Side-chain swaps in a minibinder against an AlpA family regulator

A tryptophan sits just after a proline in a loop of the target, an AlpA family phage regulatory protein from Castellaniella sp., and a helical 90-residue minibinder is modelled against this loop and its surroundings. The structures here are computed, and every verdict on binding is a prediction drawn from them, not a measurement.

Target: MRSNTQKPERTQQRPAVIALPSEGFCSIRALAQPSGCTPWGRSSLFSLIRQGRFPAPERFSARCTRWRVEEIRRYLEDPRAWELAHAPQGSHAEAA

Starting binder: NNMSPSERELEARRFAIVDLMEEFGNFALREARARGDEEDVLLTQSFLSLLDAWREKKMSWAWAEVVIEHFIKERPKVYREFLRERARRQ

Structure prediction before any mutation:
């Protein structure tokens, strides 16, 4: 009887994360939960986009909205730096 | 390789944080399963997969921090229970 061969294994029974293409465009499925590379669902992603806190998509048609993979990779490299570079700031006060 | 001692120590701390977050993720997974919350099971499994992606060098630390912060923020009561349970084991 091989009773003691059942050691705990680091078995991943988790949903696969959709890999981003090396270049070009990706869809929401590559970004939003549960299959995407971000921790956010669709509604949260679009809320962040409206706030300027996540890269905006390019709309190719009424049914075709895509993200440039290069911009997504730039964001993922350092999200806080990306937000600082793209988020609305108090620069309006300086212009006054 | 030319990693300085302070860089090695920082990397070790990051692995320790991720190990703790995996413990939390497994706790949260058990809780979600006990409630029959299938959506939270999938979201928690996704979180654990993203931690593995960081360990495999497929993710920046800056991004891992965002993932971890968001996961905890969405589960404040479960996180407090996890910390309480962990403290009892010591």
């Amino acid at each position: 009887m091989r009773s003691n061969t059942q050691k705990p294994e680091r078995t991943q029974q988790r949903p696969a994360v959709i890999a981003l293409p090396s270049e070009g465009f990706c869809s929401i499925r590559a970004l939003a939960q549960p299959s995407g590379c971000t921790p956010w669902g669709r509604s949260s992603l679009f809320s962040l986009i409206r706030q300027g806190r996540f890269p905006a998509p390019e709309r190719f048609s009424a049914r075709c909205t895509r993200w440039r993979v290069e911009e997504i990779r730039r964001y993922l490299e350092d999200p806080r730096a990306w937000e600082l570079a793209h988020a609305p700031q108090g620069s309006h006060a300086e212009a006054a | 390789n030319n990693m300085s001692p302070s860089e090695r120590e920082l990397e070790a701390r990051r692995f320790a944080i991720v190990d703790l977050m995996e413990e939390f993720g497994n706790f949260a997974l058990r809780e979600a399963r006990a409630r029959g919350d299938e959506e939270d099971v999938l979201l928690t499994q996704s979180f654990l997969s993203l931690l593995d992606a960081w360990r495999e060098k497929k993710m920046s630390w800056a991004w891992a921090e965002v993932v971890i912060e968001h996961f905890i923020k969405e589960r404040p009561k479960v996180y407090r229970e996890f910390l309480r349970e962990r403290a009892r084991r010591q």

Each trial swaps binder residues in the parent, the best design so far, which changes only when a variant beats it.

Trial 1 makes V66->P and E69->L in helix 3. V66 rests on target W40 and P79, and E69 forms a salt bridge with target R80. With these swaps, the binder is predicted to bind less avidly. No reliable pose emerges. Proline may disrupt the helix and leucine cannot pair with arginine, but their effects are not separated.

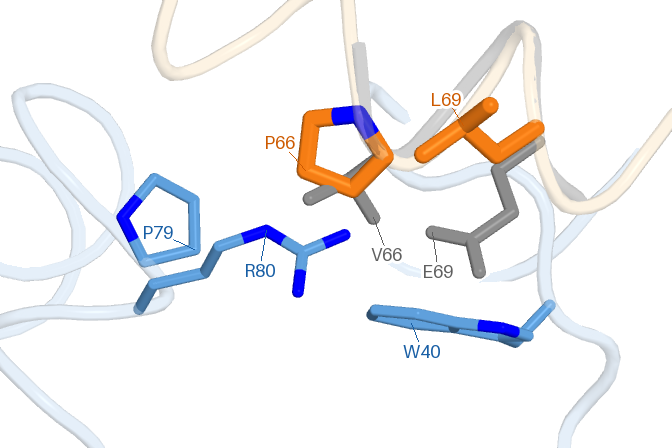
V66->P and E69->L overlaid on the parent's pose near target W40, P79 and R80, with old side chains gray, new ones orange and target residues blue. Here and below, any dashes link polar atoms that lie close in one sampled model; some don't hold up in repeat predictions, and the text doesn't count them.

Trial 2 is W63->M, also in helix 3. The tryptophan hydrogen-bonds to the backbone of target C37 and touches T38, P39, W40, Y75, L76 and P79. Variant versus parent in predicted binding: a large advantage to the variant. Methionine keeps only T38, L76 and P79, while binder S46 now packs against target P34. A slim, flexible chain probably seats better here than a rigid ring. This variant becomes the parent.

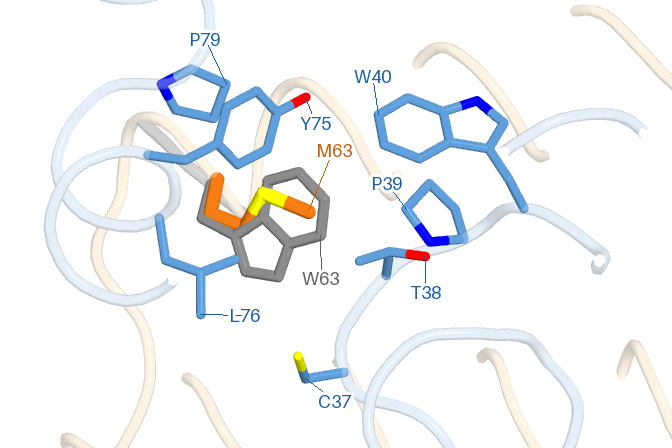
W63->M among target T38, P39, W40, L76 and P79.

Trial 3 pairs L43->V and L48->Y in helix 2, where the leucines touch target Q33 and R14 respectively. The prediction for the pair: no real change in binding. V43 has no steady partner, Y48 still lies against R14, and binder Q45 gains target Q13 as L50 loses target V17. Gains and losses may cancel.

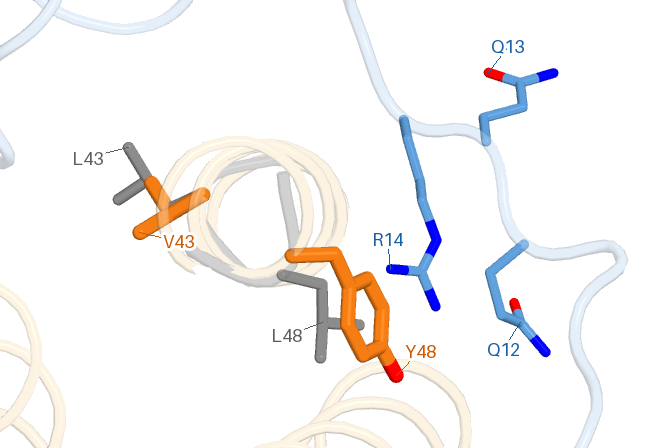
L48->Y and L43->V, with the parent overlaid on the new pose, near target Q12, Q13 and R14.

Trial 4 is S46->Y. This helix 2 serine hydrogen-bonds to target Q33 and the backbone of P34. Predicted binding after the swap deteriorates. Tyrosine reaches target P15, V17, Q33, P34 and S35 and bonds to the G36 and T38 backbone, but loses the original hydrogen bonds. The wider reach apparently does not replace serine's close fit.

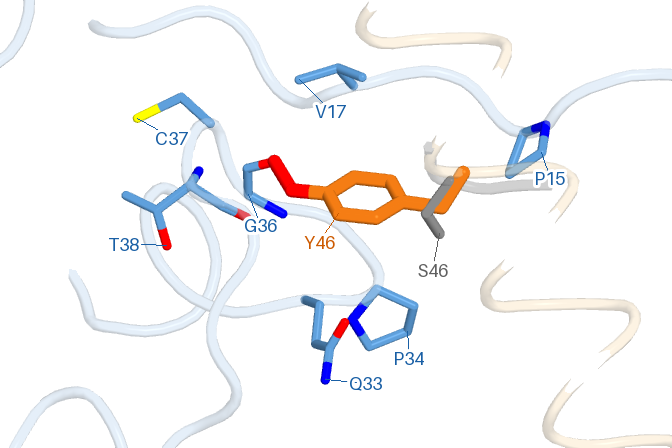
S46->Y near target P15, V17, Q33, P34, G36 and T38.

Trial 5, Q45->F, replaces a helix 2 glutamine that leans on target P15. With phenylalanine, the binder is expected to bind far less avidly. Its placement is uncertain, so contacts offer no explanation.

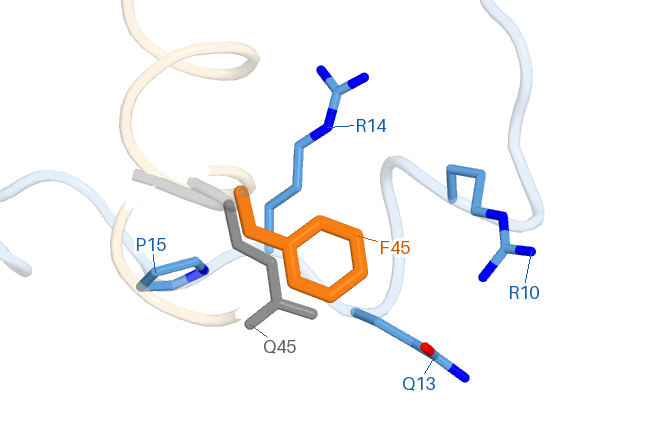
Q45->F near target R10, Q13, R14 and P15.

Trial 6 is L48->V, at the leucine lying along target R14. The predicted advantage in binding goes to the parent by a wide margin. There is no dependable pose. Valine may be too short to cover the arginine's hydrocarbon stem, which tyrosine reaches in trial 3.

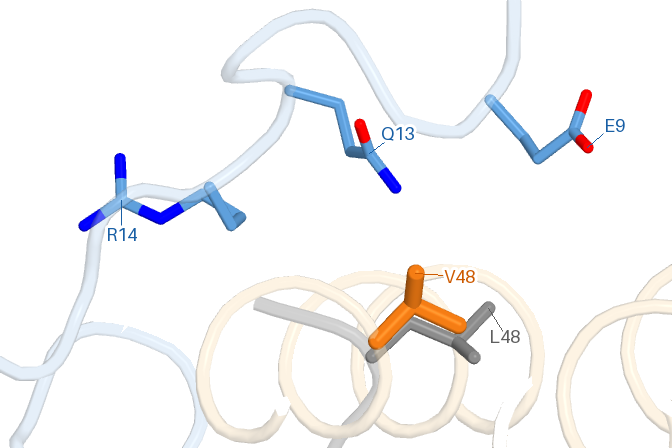
L48->V near target E9, Q13 and R14.

Trial 7 tries Q45->V at the contact with target P15. The prediction: a much worse binder, with no trustworthy pose. Since both a large and a small hydrophobic residue fare poorly, glutamine's polar tip or flexibility may matter.

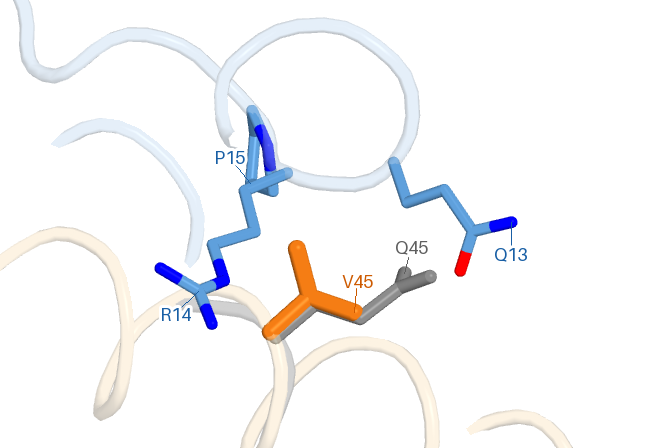
Q45->V overlaid on the parent's pose near target Q13, R14 and P15.

Trial 8 combines L42->Y and D52->E in helix 2. L42 touches target P34, and D52 forms a salt bridge with target R14. Modelled binding deteriorates sharply, and the pose is unresolved. Tyrosine could crowd the loop or the longer acid could miss its partner; this trial cannot say which.

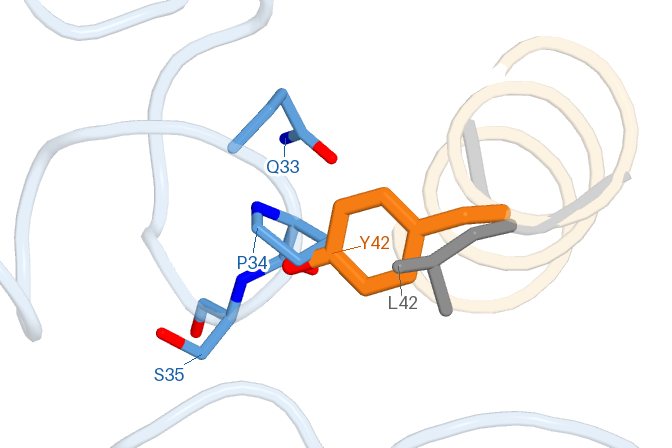
L42->Y overlaid on the parent's pose near target Q33, P34 and S35.

Trial 9 joins D52->E, at the bridge to target R14, with A62->R, at a helix 3 alanine touching target D78. With both, the binder is predicted to bind much as before. E52 switches to target R10, and R62 adds a salt bridge to D78. This casts suspicion on L42->Y in trial 8, although the new bridge could be masking a cost of glutamate.

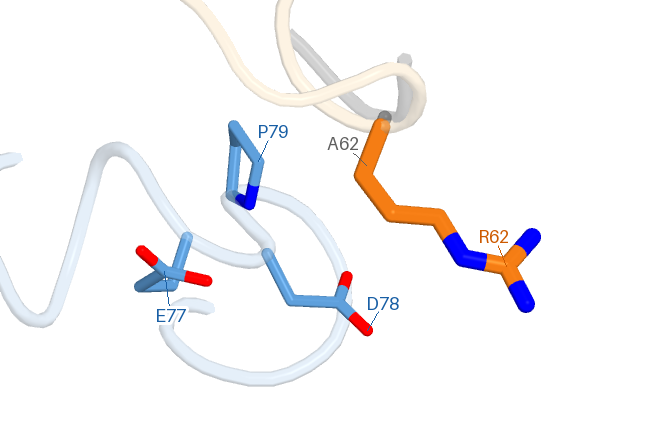
A62->R near target E77, D78 and P79.

Trial 10 makes L43->F and L50->A in helix 2. L43 touches target Q33, and L50 sits against target V17 and C37. Variant versus parent: the prediction heavily favors the parent. No convincing pose is found. Alanine may leave a hydrophobic gap, though added bulk at 43 could also be responsible.

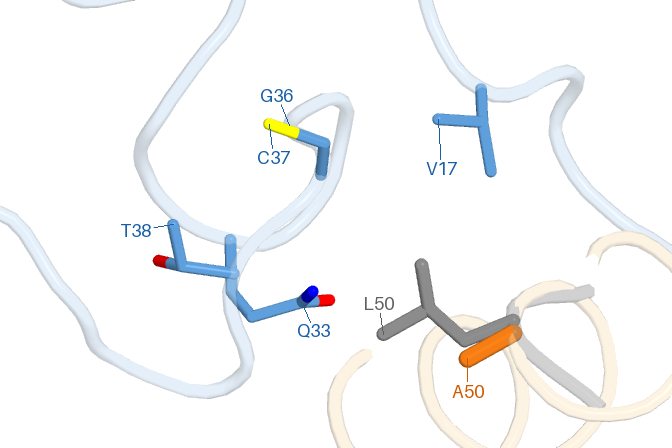
L50->A overlaid on the parent's pose near target V17, Q33, C37 and T38.

Trial 11 makes S49->A and M63->W. S49 hydrogen-bonds to the backbone of target P15, and M63 nestles against target T38, L76 and P79. The expected result: a far worse binder, whose pose is in doubt. Undoing trial 2 probably hurts, and alanine lacks the bonding hydroxyl, but the shares are unknown.

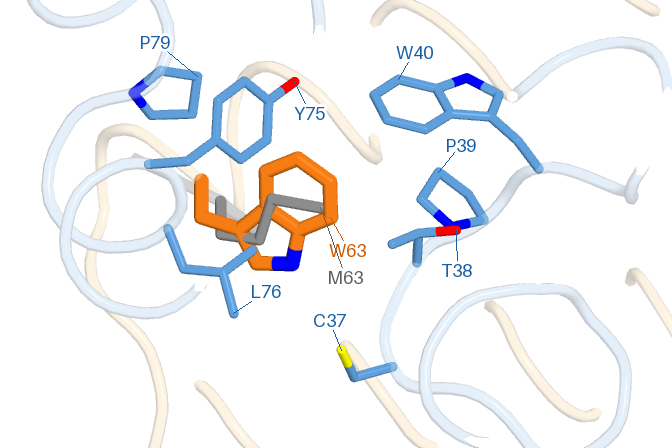
M63->W among target T38, P39, W40, L76 and P79.

Trial 12 is M63->F alone, at the same contact with target T38, L76 and P79. Computed binding deteriorates. Phenylalanine keeps these partners and adds target C37 and P39, yet, like tryptophan, it seems to fit less comfortably than methionine.

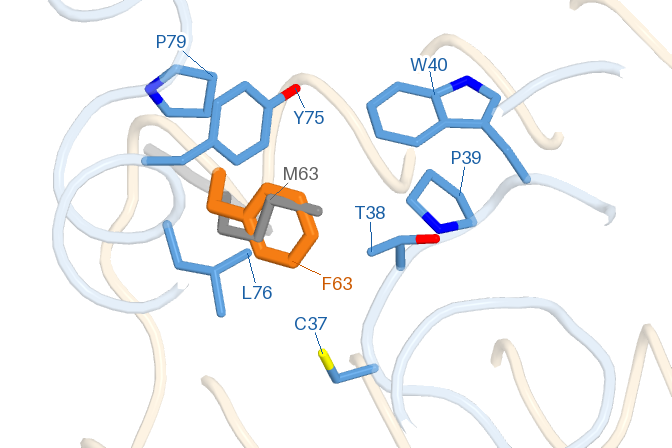
M63->F among target C37, T38, P39, L76 and P79.

Trial 13 puts M63->Y into that pocket. With tyrosine, the binder is predicted to bind much less avidly, and it cannot be placed with confidence. All the aromatic residues tried here trail methionine, suggesting that shape matters more than surface covered.

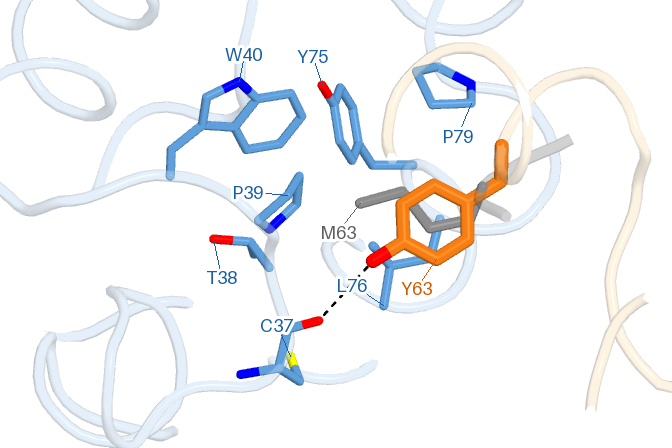
M63->Y near target T38, W40, Y75, L76 and P79.

Trial 14 is L50->N, at the leucine covering target V17 and C37. In predicted binding, the parent has a large advantage. The pose shifts: N50 touches target P39 and bonds to its backbone, binder Q45 leaves target P15, and binder S46 loses its hydrogen bonds. A hydrophobic residue at 50 likely holds helix 2 in register.

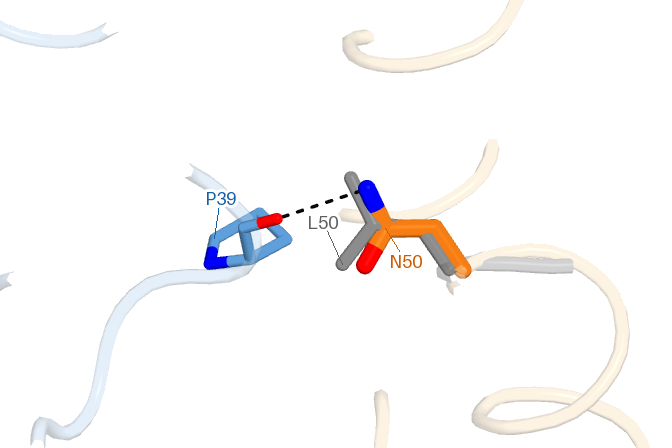
L50->N near target P39, with the parent overlaid on the new pose.

Trial 15, R55->Y, replaces a helix 2 arginine close to the like charge of target R10. The prediction: a worse binder. Y55 finds no steady partner, while binder E65 gains a salt bridge to target R80. These contacts do not explain the decline.

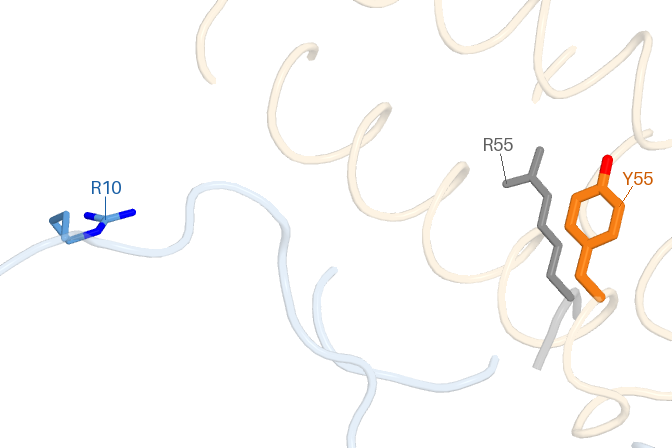
R55->Y near target R10.

Trial 16 makes A53->L and W54->Y in helix 2, where neither residue touches the target consistently. Predicted binding improves greatly. L53 now reaches target V17, while Y54 still has no steady contact. Extending the hydrophobic patch beside binder L50 is a plausible reason, but neither swap is tested alone. Both pass into the new parent.

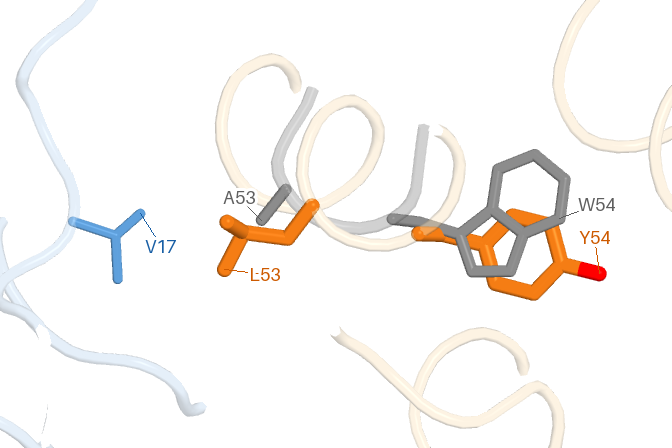
A53->L and W54->Y, with target V17.

Trial 17 is S49->L, at the serine bonded to the backbone of target P15. With leucine, the binder is expected to bind far less avidly. L49 contacts target R14 and V17, but the hydrogen bond is gone and binder L48 loses R14. The hydroxyl probably matters, in keeping with trial 11, and extra bulk may displace the neighbor.

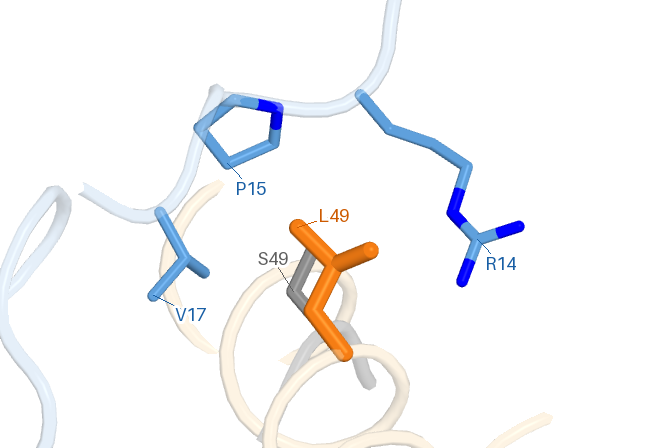
S49->L near target R14, P15 and V17.

Trial 18 tries L48->M against target R14. Variant versus parent in predicted binding: a tie. Methionine keeps the contact, presumably because it is long enough to lie along the arginine, and the parent stays.

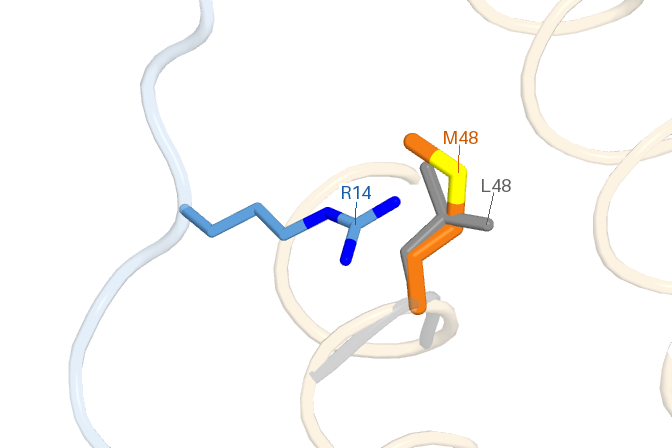
L48->M beside target R14.

The best design is that of trial 16, carrying W63->M, A53->L and W54->Y. It has a confidently modelled interface and is predicted to bind far better than the start.

Final binder: NNMSPSERELEARRFAIVDLMEEFGNFALREARARGDEEDVLLTQSFLSLLDLYREKKMSWAMAEVVIEHFIKERPKVYREFLRERARRQ

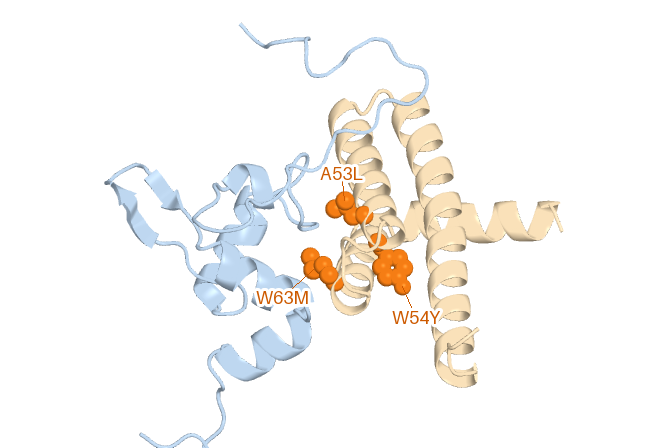
The final complex, with the target pale blue, the binder pale orange and side chains that differ from the start as orange spheres.

On helix 3, the predictions favor flexible methionine at 63 against target T38, L76 and P79. Binder V66, V67 and H70 cover the target's P39 and W40 patch, and S60, in the preceding loop, bonds to the backbone of target L76 and E77.

On helix 2, they favor leucine at 50 over target V17 and C37, probably helped by leucine at 53, adopted together with Y54. Small serines at 46 and 49 supply hydrogen bonds to target Q33, P34 and P15, and glutamine suits 45. Target R14 takes a long side chain at 48 and, in the final model, salt bridges from binder D52 and E22.

The predictions argue against aromatics at 63, bulk in place of either serine, phenylalanine or valine at 45, valine at 48, asparagine at 50, tyrosine at 55 and probably proline within helix 3. At this site, a side chain that touches more of the target is often predicted to do worse than a smaller one that fits.